# Reshaping a nanobody interface with a DUF6930 protein

A site that mixes greasy and charged side chains poses a double problem: the binder must cover the nonpolar surface without leaving polar groups buried and unpartnered. The target here, a DUF6930 domain-containing protein from the Parcubacteria group, presents phenylalanines and leucines beside arginines, glutamates and exposed backbone. All structures and binding effects below are predicted by computation, not measured experimentally.

Target: MTLLKQDNVCPLSVEVDIAPAFGFGLITDKKGQRPGVPYLLLAAENQTGFVVGQHLAYYEEMYHHLSDIMERILLESPMHLPHQFLIKQEITRRNLQPLARSLNIKIKKTSRLTAIAEARRALSRFTSRTVS

Starting nanobody: QVQLQESGGGLVQPGGSLRLSCSASGSGFSINVMGWYRQALGKQRELVANIFGFRLTNYIDSVKGRFTISRDNAKNMVYLQMNSLKPEDTAVYFCNAEASNARDSGEAYDYWGQGTQVTVSS

The predicted pose of the binder on its target:
């Protein structure tokens, strides 16, 4: 049995969650909005709570392109590829599966996403600060 | 505990440029929001720019197009590139980080650096 400190560091897990962004005032949107309620994807490192990526899209677009969206987030983020995704909903697991298989990333379904919960609170505080 | 250290202030002529840097250190916390505030003599401290994660940024109107906030790949440095500086930008600039315990619940605290003086005069 060989234990290498770097090889045996806790596996990197990324929490991924998608929820309605109704009422969020995000500053980064520089184009006209489509009618309807957008959904916000957040991806956060499980152990540190740091947000590695986010994406706004309408429901069908979000889930139809979920693997492509998440792949882009991983490529644009200066993080190592995660060993696993942590998710809450079966629709999220199903639509991430193509990417997860392609990159040998495990998917674990869980009832609680602690880093996402804190990330949402931090984002809410951040958007409140953008308007005096 | 989070500790912040700023650098990069100084004296510059109008139209000049400065780059402020801030390092954050400490463990056991999540820092998704970092930013820069400034306080001119006799005035209240005001937000200049902040950043959520790597890419969601905000600026007050008076600095838009002139100032750029960014964050390094290792997540522990934030920068403020200040171009086309005006006398009105003269102030002490403070680095800010909003930190929370990634494993506990709900409480977030603001941490502040000691400040770095930026002076724009001919």

Numbering is sequential along each chain, and residues belong to the nanobody unless marked as the target's. Initially, Asn32 in the first binding loop (CDR1) hydrogen-bonds to target backbone, Phe52 in CDR2 lies against a target helix, and Glu98 in CDR3 pairs with target arginines. Each round modifies the baseline, the best design so far. Substitutions arrive together, so explanations for any one are inferences.

## Round 1: p.Glu98Ser, p.Ser100Phe and p.Gly106Ser

These CDR3 substitutions rank worse than the starting design. Phe100 gains packing against target Arg121 and Ala122, while Ser106 only grazes the surface. Neutral Ser98 loses the salt bridges to target Arg125 and Arg129, a cost the new ring apparently cannot repay.

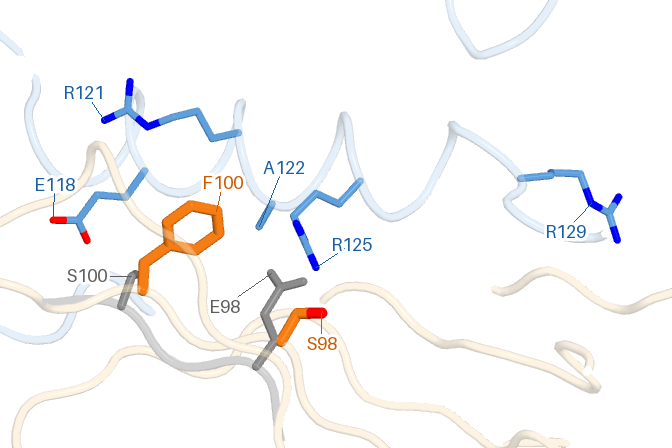
Substitutions p.Ser100Phe and p.Glu98Ser near target Arg121, Ala122, Arg125 and Arg129, with old side chains gray, new ones orange and target residues blue. Throughout, dashed lines are the polar contacts of just the one model drawn; only those that persist from model to model count as bonds in the text.

## Round 2: p.Gly53Lys and p.Asn58His

This CDR2 pair scores far below the baseline. Previously, Gly53 skimmed target Phe50 and Val51, and Asn58 rested on target Thr130. The variant cannot be placed reliably, so no new contacts explain the result.

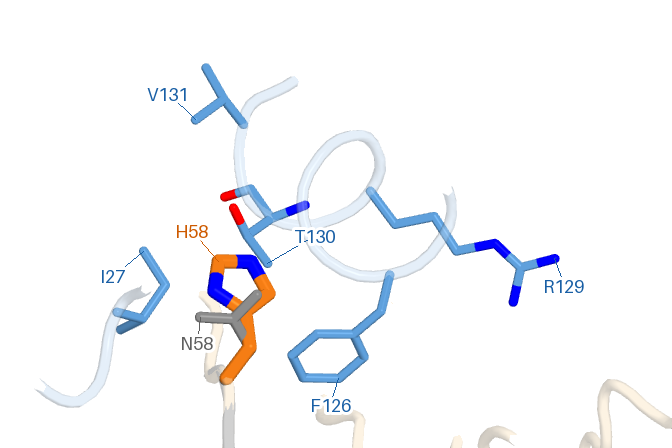
Substitution p.Asn58His, laid onto the earlier pose, near target Phe126, Arg129 and Thr130.

## Round 3: p.Ser30Ala and p.Arg55Val

The combination is expected to enhance affinity and becomes the baseline. Ala30 gives up a hydrogen bond to target Thr48 but adds packing against target Phe50. Val55 sits against target Gln54, whereas Arg55 paired with target Glu76 while approaching the like charge of target Arg72. Relieving that repulsion may help, as may a new backbone hydrogen bond from Phe54 to target Gln54.

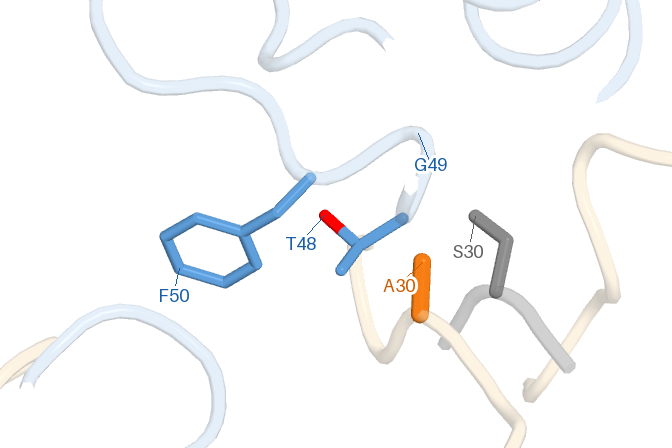
Substitution p.Ser30Ala beside target Thr48, Gly49 and Phe50.

## Round 4: p.Phe52Trp and p.Asp110Ile

By the model, this variant is much less likely to bind, and its pose is uncertain. Phe52 had nestled among target Leu42, Ala122, Leu123 and Phe126, where tryptophan may be too large. Isoleucine also cannot reproduce the salt bridge between Asp110 and target Arg129.

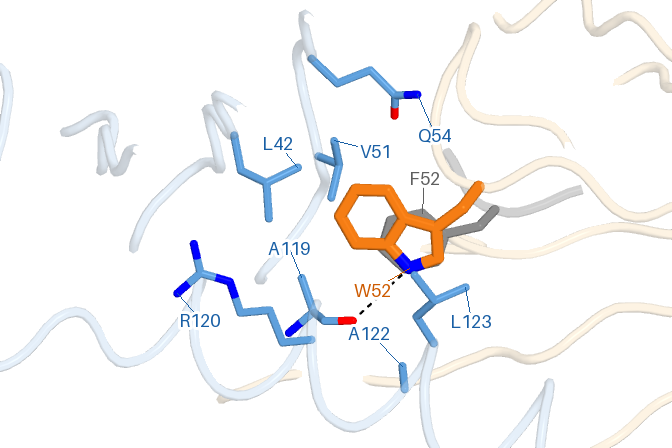
Substitution p.Phe52Trp among target Leu42, Ala119, Ala122 and Leu123.

## Round 5: p.Val55Tyr and p.Leu56Trp

Enlarging these CDR2 neighbors is predicted to be deleterious. Tyr55 adds hydrogen bonds to target Arg72 and Glu76, and Trp56 extends leucine's contacts to target Leu40, Gln54 and Leu123. However, Phe54 loses its backbone bond to target Gln54, suggesting that the extra bulk displaces the loop.

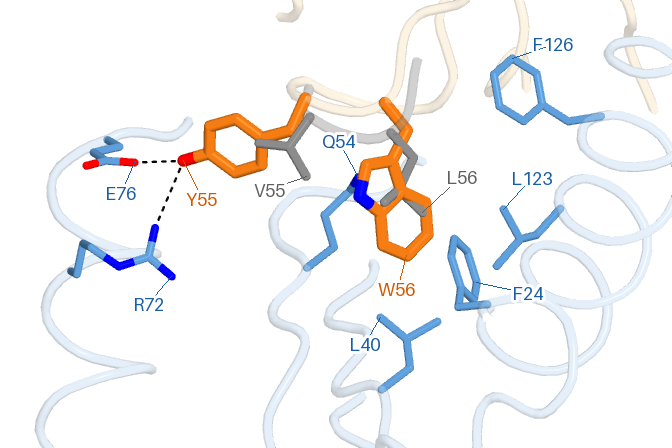
Substitutions p.Leu56Trp and p.Val55Tyr with target Phe24, Leu40, Gln54, Arg72, Glu76 and Phe126.

## Round 6: p.Asn32Trp and p.Asn50Tyr

With both asparagines replaced, the design ranks far worse. Trp32 reaches target Glu118, Ala119 and Ala122, and Tyr50 adds contact with target Arg129. Lost are Asn32's hydrogen bonds to the backbone of target Gly49 and Val51, which a compact amide probably serves better than an indole.

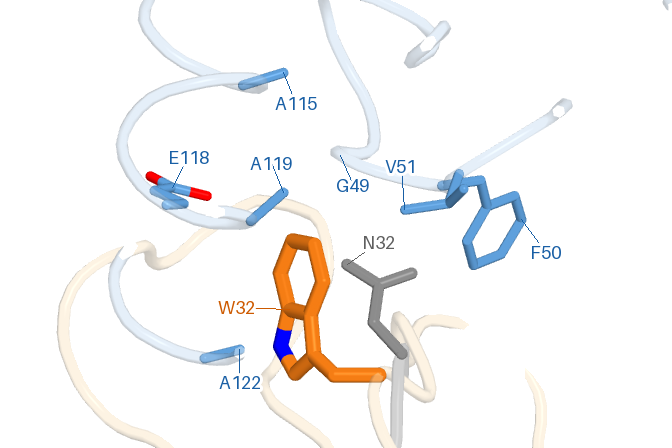
Substitution p.Asn32Trp near target Gly49, Val51, Glu118 and Ala122.

## Round 7: p.Gly53Tyr, p.Ala102Tyr and p.Gly106Glu

These substitutions are expected to reduce affinity sharply. Where small residues made only glancing contacts, Tyr53 now presses on target Val51 and Tyr102 on target Thr48; Glu106 merely brushes target Arg121. Asn32 again loses both bonds to target backbone, perhaps because the rings push the partners out of register.

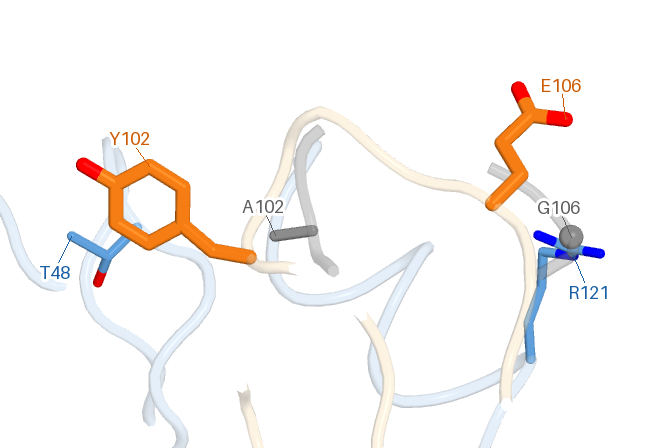
Substitutions p.Ala102Tyr and p.Gly106Glu near target Thr48 and Arg121, with the old binder laid onto the new pose.

## Round 8: p.Phe54Ile and p.Glu98Tyr

The pair scores below the baseline. Ile54 loses phenylalanine's packing on target Val52 and Gly53, along with the backbone bond to target Gln54. Tyr98 lies against target Ala122 and Arg125 but has no charge to offer either arginine. Asp110 switches from target Arg129 to Arg125, evidently without making up the loss.

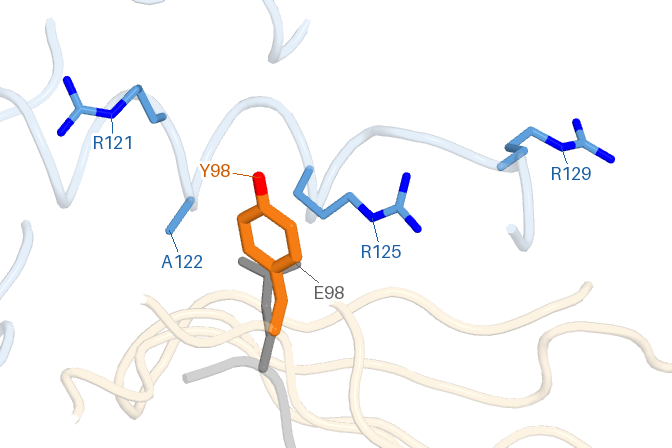
Substitution p.Glu98Tyr facing target Ala122, Arg125 and Arg129.

## Round 9: p.Phe29Leu, p.Asn58Lys and p.Ala102Val

This trio is predicted to be beneficial and is carried forward. Lys58 trades contact with target Thr130 for hydrogen bonds to the backbone of target Phe126 and Arg129; lysine's long, amine-tipped chain suits carbonyls near a helix end. Val102 turns alanine's light touches into packing against target Thr48, Gly49, Thr114 and Ala115. Position 29 makes no persistent contact before or after.

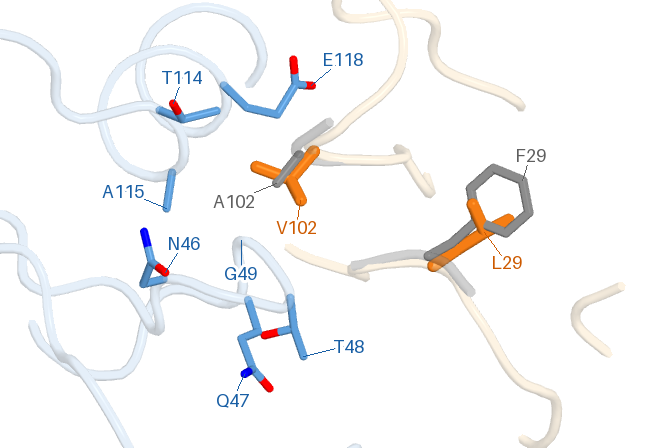
Substitutions p.Ala102Val and p.Phe29Leu, shown with target Thr48, Gly49, Thr114 and Ala115.

## Round 10: p.Glu107Lys and p.Ala108Tyr

These CDR3 substitutions rank better, giving a new baseline. Tyr108 packs against target Arg125, as alanine did, but a ring offers the arginine a broader face. Ser105 takes over from Ser100 in hydrogen-bonding to target Glu118. Position 107 has no steady target partner, so contacts do not reveal what its charge reversal contributes.

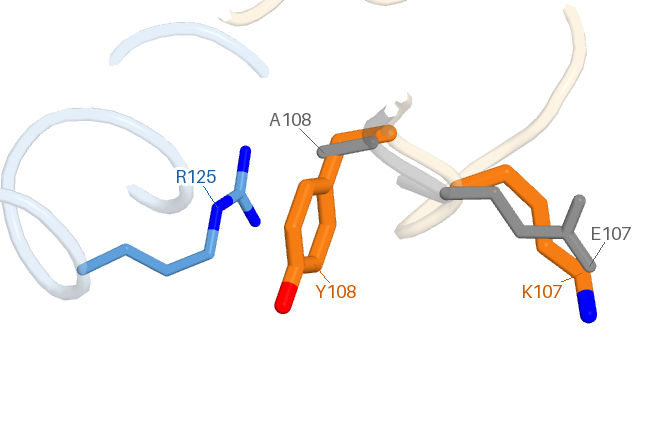
Substitutions p.Ala108Tyr and p.Glu107Lys, shown with target Arg125.

## Round 11: p.Glu98Trp and p.Ser105Tyr

The model makes this design far less likely to bind. Trp98 covers target Arg121, Ala122 and Arg125 but forfeits both salt bridges. Tyr105 hydrogen-bonds to target Arg121 instead of Glu118, and Gly106 loses its backbone bond to that glutamate. Aromatic surface seems a poor exchange for these polar pairings.

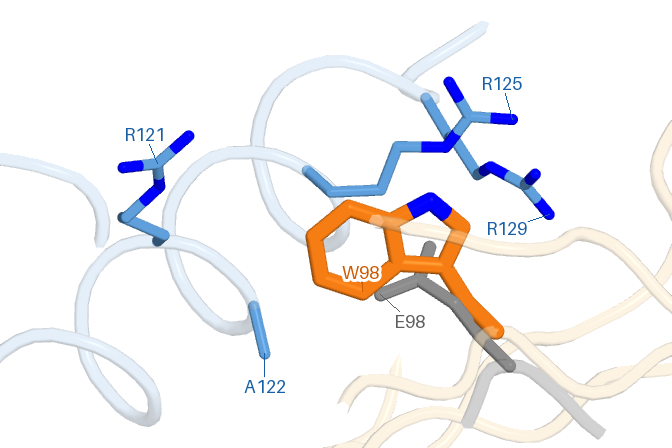
Substitution p.Glu98Trp against target Arg121, Ala122, Arg125 and Arg129.

## Round 12: p.Tyr59Thr and p.Tyr108Glu

Replacing both tyrosines is predicted to be strongly deleterious. Glu108 gains a salt bridge to target Arg125, while Thr59 loses a faint contact with target Val131. The contacts explain little here, though an arginine already paired with Glu98 may profit more from a ring than from another carboxylate.

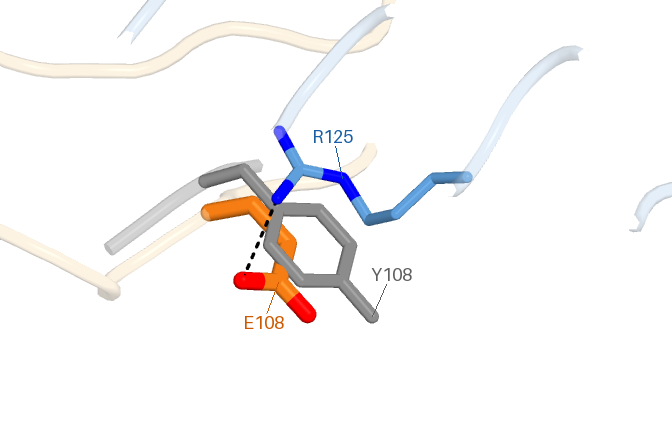
Substitution p.Tyr108Glu beside target Arg125.

## Round 13: p.Ala30Asn, p.Phe52Leu and p.Tyr108Leu

The variant falls far below the baseline in score. Asn30 bonds to the backbone of target Thr48, and Leu108 still meets target Arg125. Leu52, however, no longer reaches target Leu42, Ala119 or Ala122, and positions 52, 54 and 55 all lose backbone bonds to target Gln54. Phenylalanine's shape may hold this whole segment in place.

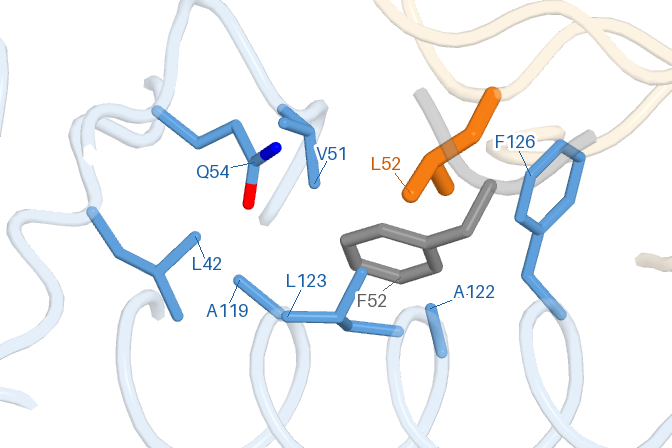
Substitution p.Phe52Leu among target Leu42, Val51, Gln54, Ala122, Leu123 and Phe126.

## Round 14: p.Val55Leu, p.Tyr59Val and p.Glu98Tyr

A large reduction in affinity is expected from this set. Leu55 preserves valine's contacts with target Gln54, while Val59 slips away from target Val131. Tyr98 scarcely reaches target Arg125, and target Arg129 loses its links to position 98, Tyr37 and Lys58. Disruption of that network is a plausible cause.

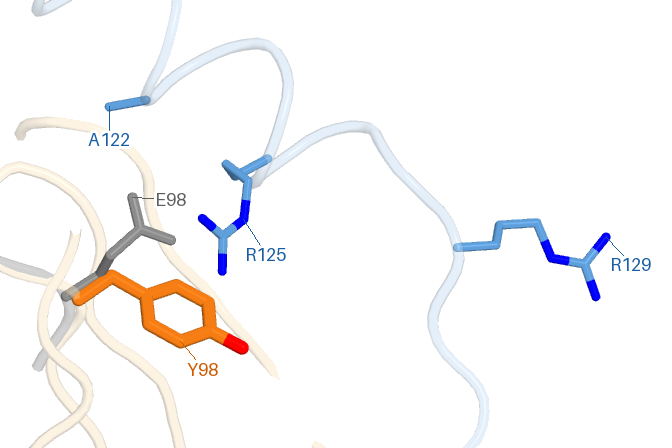
Substitution p.Glu98Tyr near target Ala122, Arg125 and Arg129.

## Round 15: p.Asn96Trp and p.Val102Tyr

This pair ranks worse than the baseline. Tyr102 keeps valine's partners, adds target Gln47 and Glu118, and bonds to the backbone of target Asn46. Trp96 leans on target Arg129, which asparagine only grazed, and may crowd it, since Tyr37 loses its hydrogen bond there.

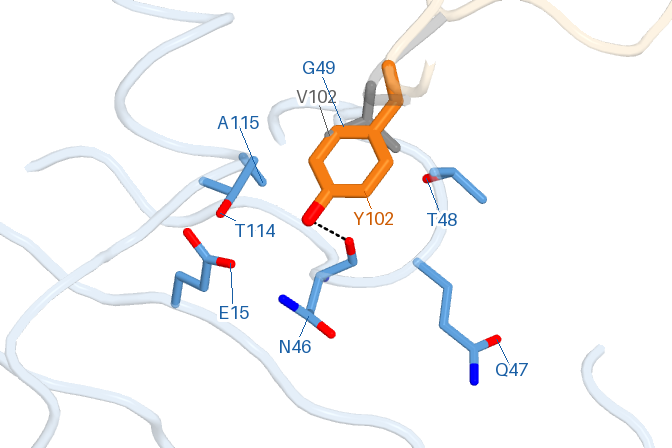
Substitution p.Val102Tyr near target Asn46, Gln47, Thr48, Thr114 and Ala115.

## Round 16: p.Gly53Asn, p.Thr57Ile and p.Lys58Ile

These CDR2 substitutions score far below the baseline. Ile58 packs against target Phe126 and Thr130 but cannot supply lysine's hydrogen bonds, and Ile57 loses a slight contact with target Phe126. Asn53 bonds to the backbone of target Val51, yet Phe52 loses its hold on target Leu42 and Gln54, hinting that a side chain at 53 shifts the loop.

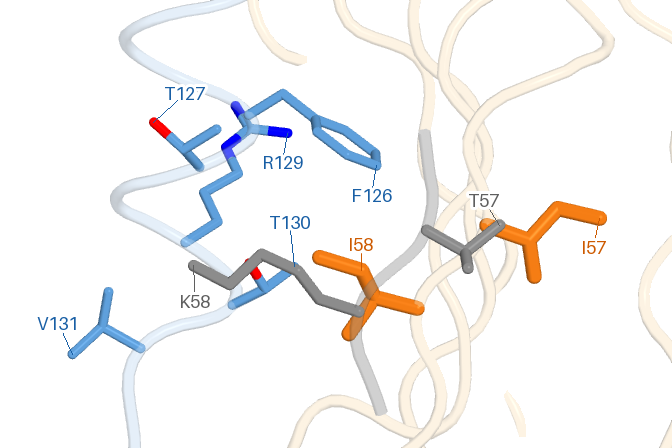
Substitutions p.Lys58Ile and p.Thr57Ile near target Phe126, Thr127, Arg129 and Thr130.

## The resulting design

The round 10 design is the overall best, ranking far better than the start, with a confidently predicted interface. It carries p.Phe29Leu, p.Ser30Ala, p.Arg55Val, p.Asn58Lys, p.Ala102Val, p.Glu107Lys and p.Ala108Tyr.

Final nanobody: QVQLQESGGGLVQPGGSLRLSCSASGSGLAINVMGWYRQALGKQRELVANIFGFVLTKYIDSVKGRFTISRDNAKNMVYLQMNSLKPEDTAVYFCNAEASNVRDSGKYYDYWGQGTQVTVSS

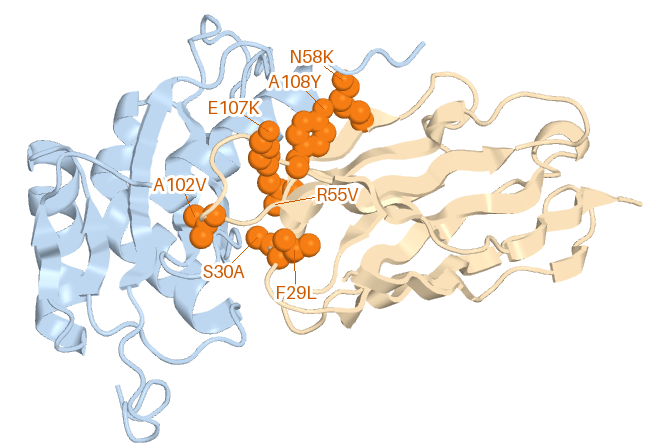
The final complex, with the target pale blue, the binder pale orange and side chains differing from the start as orange spheres.

## What the predictions favor

At the nonpolar center around target Leu42, Leu123 and Phe126, the predictions favor phenylalanine at 52 and leucine at 56. Gly53, Phe54 and Val55 accompany a loop whose backbone bonds to target Gln54. Modest nonpolar residues, Ala30 and Val102, suit the target loop around Gly49.

The polar positions call for the amide of Asn32 and the amine of Lys58 against target backbone, the carboxylate of Glu98 between target Arg125 and Arg129, and the hydroxyl of Ser105 at target Glu118. An aromatic residue at 108 is preferred against target Arg125.

Although no substitution was tested alone, the pattern argues against removing the charge at 98, adding a side chain at 53, resizing Phe52, or introducing bulky rings whose extra contacts come at the expense of existing hydrogen bonds and salt bridges.